The target is a bacterial antibiotic biosynthesis monooxygenase.

Target sequence: MILRSWHGVVPSRLGDAFDLYFRKVVIDEIEDLPGNLGVFFRLETQGEFTHIFLITYWDCWASIRRFAGANAHMAVTYPDDLKYELISDPIVLHQECLTIQPWYGES

Starting minibinder sequence: MTIEEFDRRFSELFAQVKAAMEAADDERLEALLAQGRALYEQQKRERPDEVAAYLAENPKQGVFLRLIQR

Predicted complex (target, then binder):
């Protein structure tokens, strides 16, 4: 399982509108894509700027490449992002999720 | 084309894209994305104001628009 983490910023005056747009348009449709295992989406208002955190979970790298294209480590832009004055981090992070087995004391 | 026919064709392509992704059919996926891009670019060229209004009224198509432009 692979985590894909993205961060962006909008002016806080547009934060509520961006929240509605992103939940109804982007998040719901990403969750419907084959290979997606879940989405976590959070907004945090910090004064005049609202920070956006999106974490998507995927079953394998091939599913991510079908979603993001050949430049999977670059953020994907949406057509309406400019309406919200979005400042996107251009780089996304990927992390494989490791399963750590409990150890038993062996002698 | 009319916006009603564009909506029908664009939505059908998106459903086929999701099916190709589920089947892991990468050749079919790329062909469908190319068809979606061509359909969108032609409609935007011919009727840009209607396309803008359509996307504003159908925001769920935003994911497909992003997929064809990836």
């Amino acid at each position: 399982m692979i985590l894909r983490s993205w961060h962006g910023v909008v002016p806080s005056r547009l934060g509520d509108a961006f929240d509605l747009y992103f939940r109804k348009v982007v998040i719901d449709e990403i969750e419907d894509l084959p290979g997606n295992l879940g989405v976590f989406f959070r907004l945090e208002t910090q004064g005049e700027f609202t920070h956006i955190f999106l974490i998507t979970y995927w079953d394998c790298w091939a599913s991510i490449r079908r979603f993001a294209g050949a430049n999977a480590h670059m953020a994907v832009t949406y057509p309406d992002d400019l309406k919200y004055e979005l400042i996107s981090d251009p780089i996304v992070l990927h992390q494989e999720c490791l399963t750590i087995q409990p150890w038993y004391g062996e002698s | 084309m009319t916006i009603e026919e564009f909506d029908r064709r664009f939505s059908e392509l998106f459903a086929q894209v999701k099916a190709a992704m589920e089947a892991a059919d990468d050749e079919r996926l790329e062909a469908l994305l190319a068809q979606g891009r061509a359909l969108y670019e032609q409609q935007k060229r011919e009727r840009p104001d209607e396309v803008a209004a359509y996307l504003a009224e159908n925001p769920k198509q935003g994911v497909f628009l992003r997929l064809i432009q990836r």

All structures and binding effects described here are computed predictions, not laboratory measurements.

Following E22G and R66S, the binder is predicted to bind much more tightly than the starting design. Binder Arg66 lay against target Phe67, Val76 and Tyr78 and hydrogen-bonded to the Phe67 backbone. Serine keeps the Tyr78 contact and bonds to the backbone of target Thr77 instead, suggesting that a short polar side chain suits this loop. Gly22 only grazes target Pro34, where the glutamate rested, while binder Lys60 gains contact with target Val25 and a salt bridge to Asp28. The swaps cannot be credited separately, and both enter the working design.

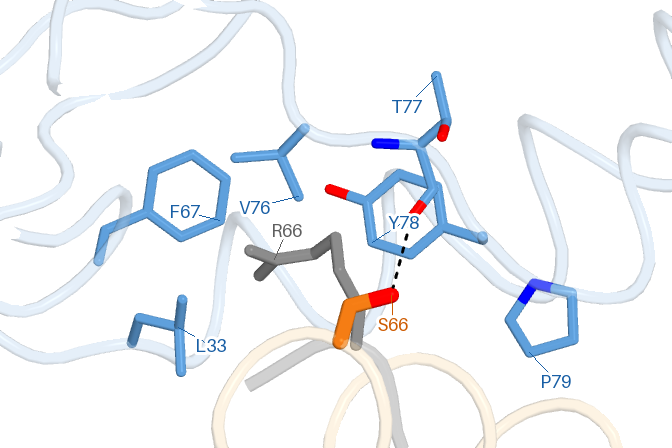
R66S is shown near target Phe67, Thr77 and Tyr78, with the old side chain gray, the new one orange and target residues blue. Each close-up shows one of several predicted models, with close polar atoms joined by dashes; the text follows the consensus of the predictions, so the two can differ.

Carrying M21K and V63W, the binder is expected to bind far worse than the working design. Binder Met21 lay against target Leu33, Pro34 and Arg66, and binder Val63 against target Glu29 and Tyr78. The variant cannot be placed reliably. A charge in a largely nonpolar patch and an oversized ring at position 63 are both plausible causes, and neither swap is kept.

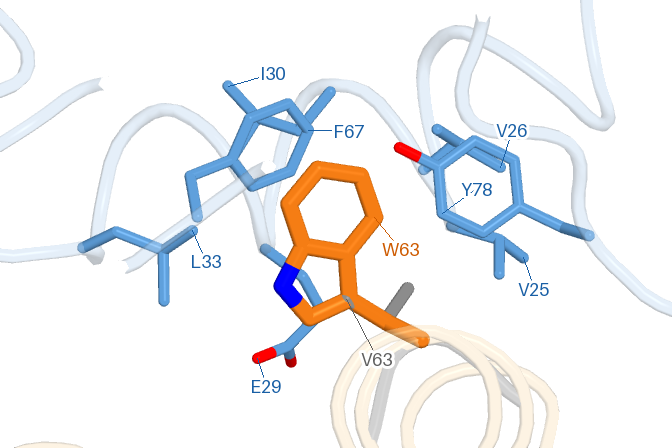
V63W is laid onto the earlier design's pose, among target Val25, Val26, Glu29 and Tyr78.

Together, G22M, L65I and L67I greatly improve predicted binding. Met22 restores fuller contact with target Pro34, and Ile65 meets target Pro79 as leucine did. Ile67 holds target Phe67 and also reaches Leu33, perhaps because its branching fits this hydrophobic patch better. Elsewhere, target Leu33 gains binder Lys18 and loses binder Met21, and binder Val63 picks up target Val26. All three swaps are carried forward, with their individual shares unknown.

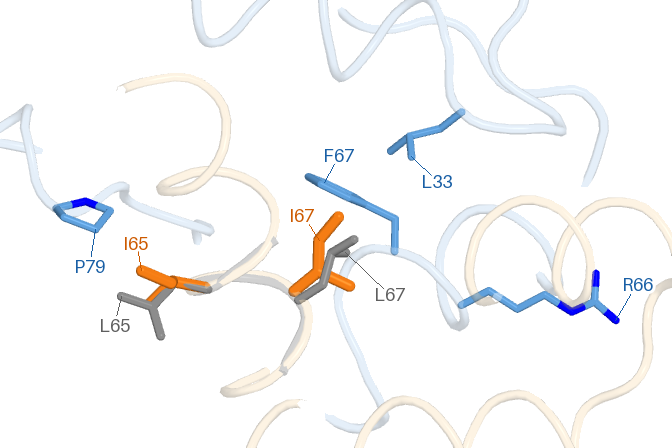
L67I and L65I are shown with target Leu33, Arg66, Phe67 and Pro79.

After Q42E, G62A and V63A, the binder is predicted to hold the target much less tightly. Binder Val63, on the fourth helix, sat among target Val25, Val26, Glu29 and Tyr78, a space that alanine would probably underfill. Binder Gly62 skimmed target Tyr78 and Pro79, where an added methyl might crowd, and Gln42 had no stable partner on the target. No dependable complex emerges to test these readings, and the swaps are dropped.

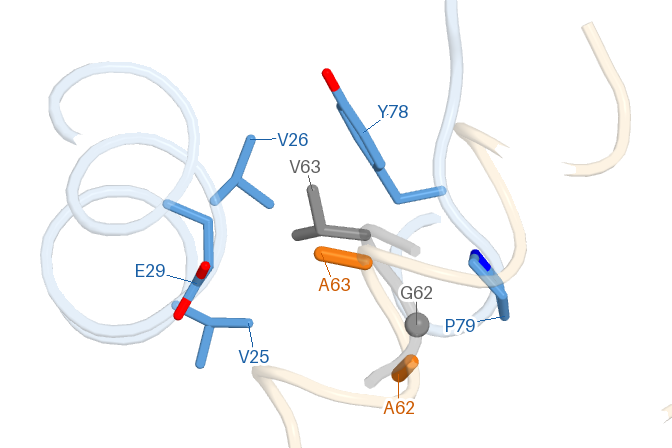
V63A and G62A are overlaid on the earlier pose beside target Val25, Val26, Tyr78 and Pro79.

With F14Y, I65Q and I67R, modelled binding is far worse, and the working design stands. Binder Phe14 only brushed target Glu29, but Ile65 covered target Pro79 and Ile67 covered target Leu33 and Phe67. The variant's position is uncertain, though polar and charged side chains would be poor partners for these nonpolar surfaces.

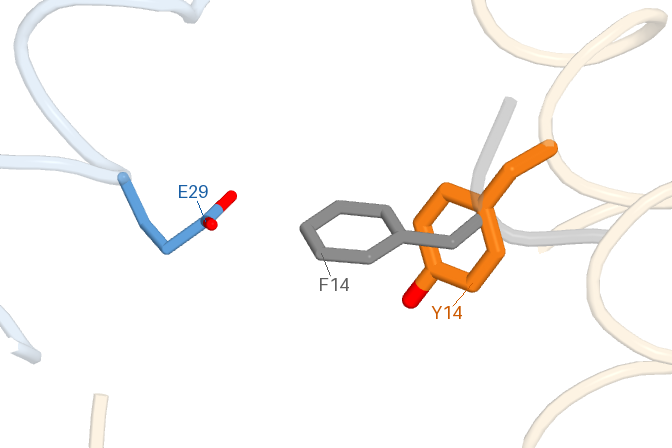
F14Y is overlaid on the earlier pose next to target Glu29.

M21L, G62A and I65L are predicted to impair binding severely and are set aside. No trustworthy arrangement is found. Leu65 has already been accommodated against target Pro79, so suspicion falls more on replacing Met21, which spanned target Pro34 and Arg66, or on enlarging Gly62 near target Tyr78.

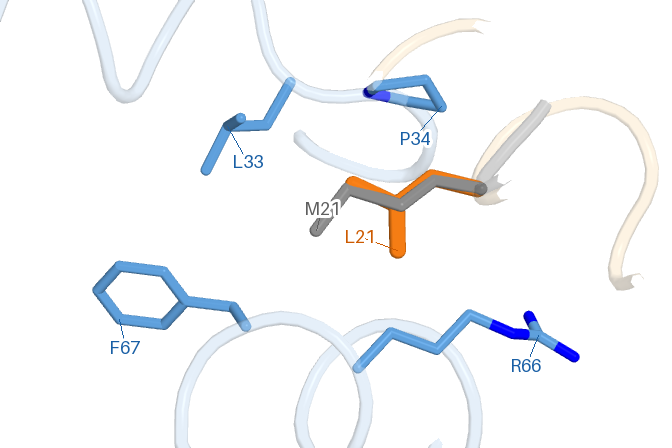
M21L is laid onto the earlier pose with target Leu33, Pro34, Arg66 and Phe67.

Following M21L and M22Q, binding is expected to be much weaker. Both first-helix positions keep their partners, with Leu21 on target Pro34 and Arg66, and Gln22 on Pro34. However, binder Lys18 leaves target Leu33 and binder Ile67 leaves target Phe67, while binder Lys60 gains a salt bridge to target Glu29. The flexible methionines may allow closer nonpolar packing nearby, and both stay in the working design.

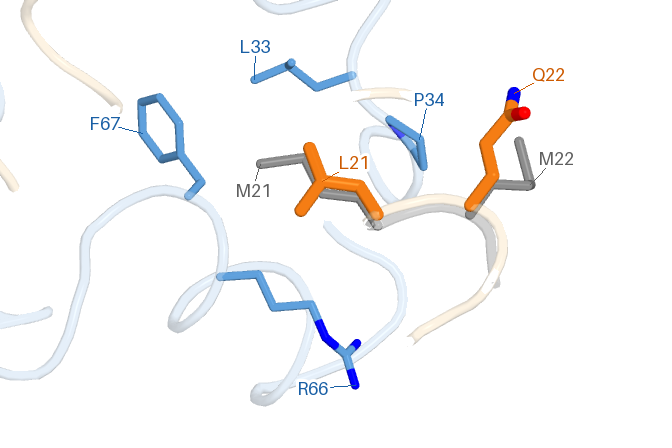
M21L and M22Q are shown with target Leu33, Pro34, Arg66 and Phe67.

Carrying D49G, Q61M and I67L, the binder binds worse in the prediction. Positions 49 and 61 make no lasting target contact before or after. Leu67 retains target Phe67 but gives up Leu33, and packing is also lost between binder Lys18, Lys60 and Val63 and target Leu33, Asp28 and Val26, respectively. This points to a preference for isoleucine at 67, although glycine could also loosen the third helix. The swaps are not retained.

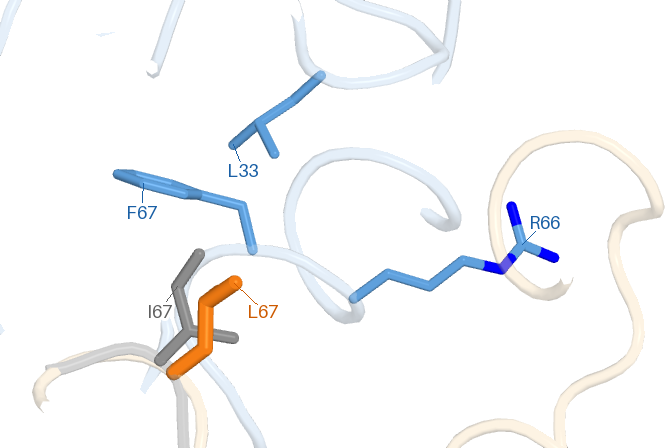
I67L is shown beside target Leu33, Arg66 and Phe67.

F14I, M22V and S66T sharply reduce computed binding, leaving no well-defined complex and no change to the working design. Threonine retains the hydroxyl that Ser66 offered the target Thr77 backbone, but its extra methyl may disturb that bond. All three new residues are also beta-branched, which helices tend to disfavor, so the swaps facing target Glu29 and Pro34 may contribute.

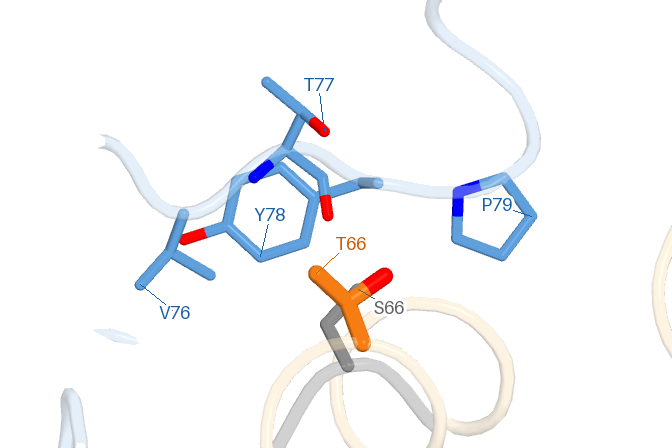
S66T is overlaid on the earlier pose along target Val76, Thr77, Tyr78 and Pro79.

After M22Q, K60R and I65K, the binder is predicted to bind far less tightly. Binder Lys60 lay along target Val25 and Glu29 and paired with Asp28, and arginine preserves its charge but alters its shape. The other swaps put polar groups where nonpolar ones met target Pro34 and Pro79. Without a reliable placement the cause stays open, and all three are discarded.

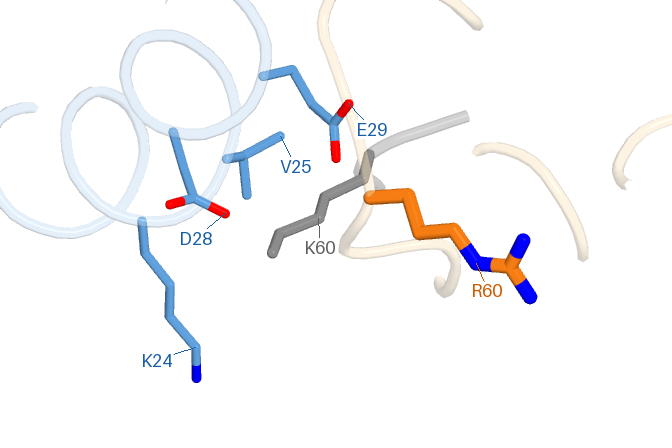
K60R is laid onto the earlier pose near target Lys24, Val25, Asp28 and Glu29.

With F14K, M22A and I68V, expected binding falls far below that of the working design, which is kept. The binder shifts on the target, and none of the new residues makes a steady contact. Previously, Phe14 was at the fringe of target Glu29 and Met22 rested on target Pro34. Ile68 had no regular target partner, so any effect there is probably indirect. The contacts do not establish what drives the shift.

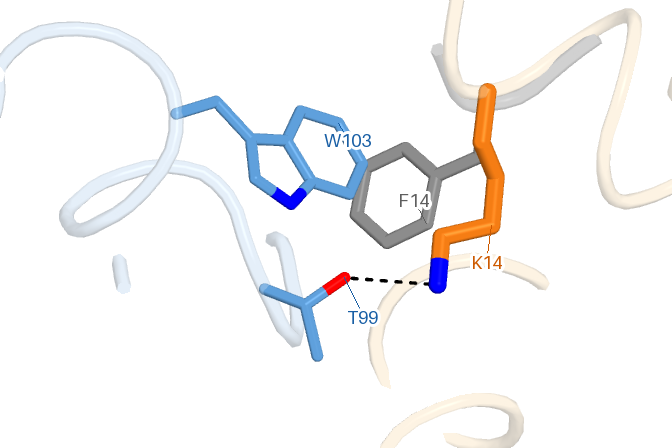
F14K is shown with the old binder laid onto the new pose, near target Thr99 and Trp103.

A24Q, L29Y and S66R are modelled as strongly impairing binding, with no settled pose, and are not adopted. Binder Leu29 leaned on target Arg66, which binder Ala24 touched lightly, so larger residues could crowd that spot. Returning binder position 66 to arginine also removes the serine that bonded to target Thr77. The starting design accommodates that arginine, so it may not explain the whole loss.

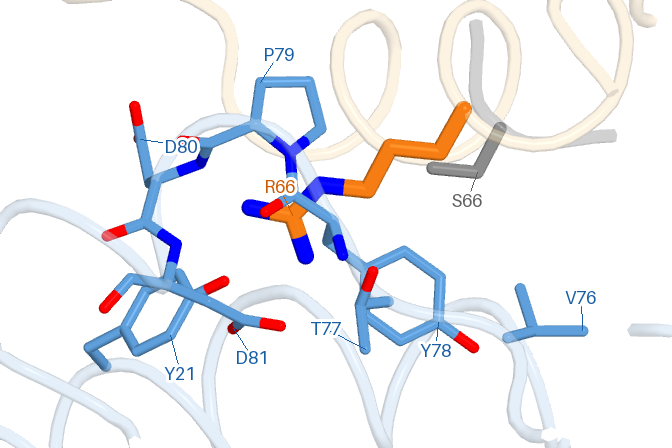
S66R is overlaid on the earlier pose with target Val76, Thr77, Tyr78 and Pro79.

Following L29V and R70G, the predicted hold on the target is much weaker. Binder Arg70, at the chain's end, hydrogen-bonded to the backbone of target Arg66 and lay over that residue, Ala68 and Gly69. Glycine has no side chain to cover this surface, and the shorter Val29 may fail to reach target Arg66. The variant's placement is unreliable, and the working design is unchanged.

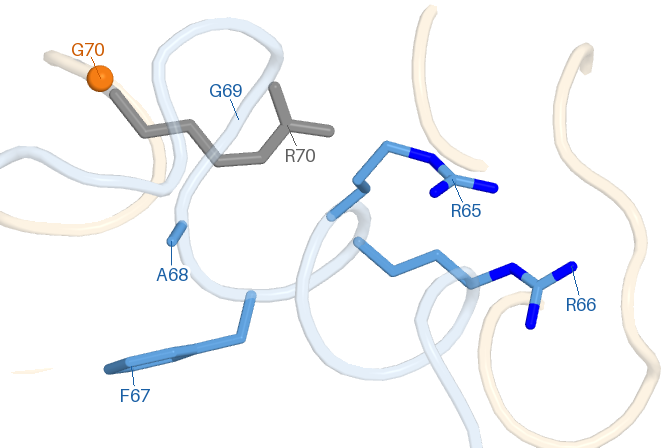
R70G is laid onto the earlier pose beside target Arg66, Ala68 and Gly69.

Carrying S66Y and I67V, the binder is computed to bind far worse, and neither swap is kept. It finds no convincing position on the target. Tyrosine is probably too long to reproduce the bond from Ser66 to the target Thr77 backbone, while valine, a carbon smaller than Ile67, may no longer bridge target Leu33 and Phe67.

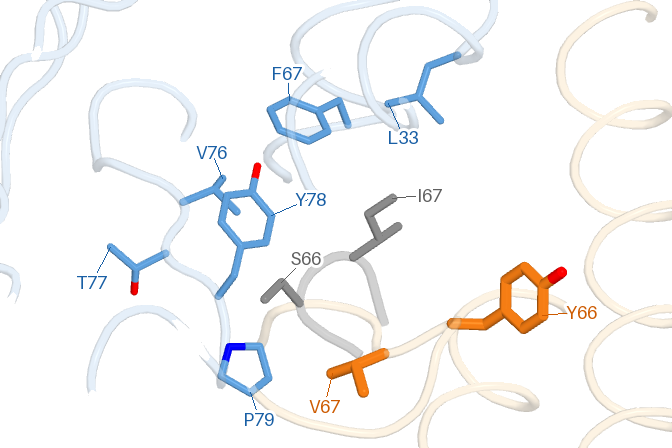
S66Y and I67V are overlaid on the earlier pose with target Leu33, Phe67, Thr77 and Tyr78.

F14K, M22A and I65L improve predicted binding, and all three join the working design. Lys14 forms a salt bridge with target Glu29, a better chemical match than the glancing phenylalanine, while binder Lys18 loses its own bridge to Glu29 and its contact with target Leu33. Ala22 still rests on target Pro34, and Leu65 only skims target Pro79. F14K and M22A fared badly in the step that included I68V, so their value depends on context: Val68 may be harmful, Leu65 helpful, or both.

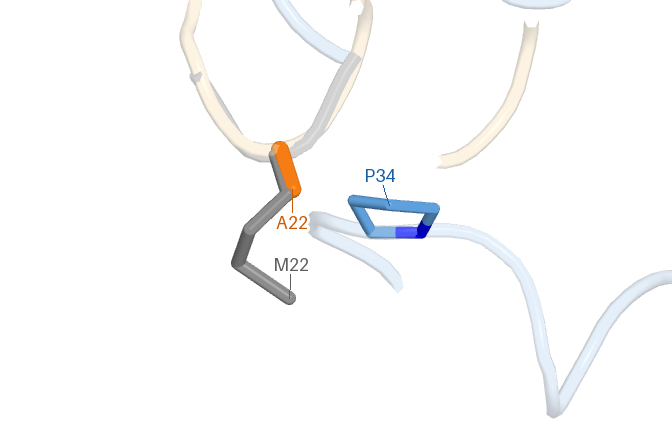
M22A is shown next to target Pro34.

After K18V, A24L and V63L, the binder is expected to bind much less tightly, and the swaps are dropped. Valine cannot maintain the salt bridge from binder Lys18 to target Asp32. Leucine may fit poorly where Val63 sat among target Val25, Val26, Glu29 and Tyr78, and Leu24 adds bulk near target Arg66. The complex is too uncertain to separate these possibilities.

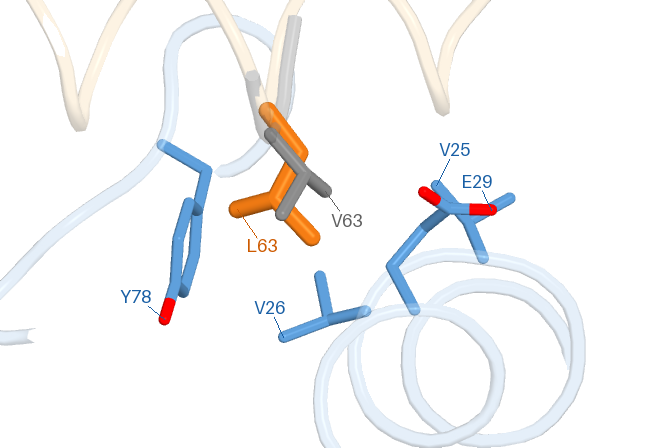
V63L is laid onto the earlier pose among target Val25, Val26, Glu29 and Tyr78.

The best design overall differs from the start by F14K, E22A, R66S and L67I. Its interface is modelled with confidence, and its predicted binding is far better than that of the start.

Final sequence: MTIEEFDRRFSELKAQVKAAMAAADDERLEALLAQGRALYEQQKRERPDEVAAYLAENPKQGVFLSIIQR

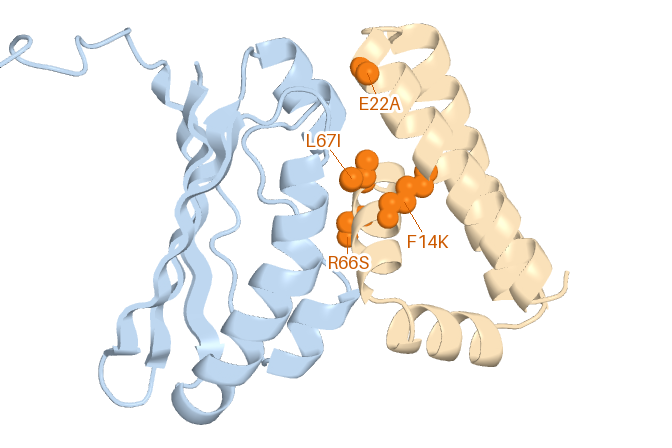
The whole final complex is shown with the target pale blue, the binder pale orange and the side chains that differ from the start as orange spheres.

The predictions favor a closely fitted nonpolar center. Binder Val63 sits against target Val25, Val26 and Tyr78, with binder Pro59 also on Val25, and Ile67 spans target Leu33 and Phe67. Binder Met21 and Leu29 meet target Arg66, and either alanine or methionine at position 22 can join Met21 on target Pro34. Around this center, they favor complementary charges: binder Lys14, Lys18 and Lys60 pair with target Glu29, Asp32 and Asp28, respectively, and binder Asp26 pairs with target Arg66. The binder's small Ser66 and terminal Arg70 add hydrogen bonds to the target backbone at Thr77 and Arg66.

The predictions disfavor variants that resize binder Val63, enlarge Gly62 or Ser66, replace Met21, Leu29 or Ile67, put polar residues at position 65, or remove Lys18 or Arg70. Because every step combines swaps, these preferences are inferred from groups of changes, and none is established for a single position alone.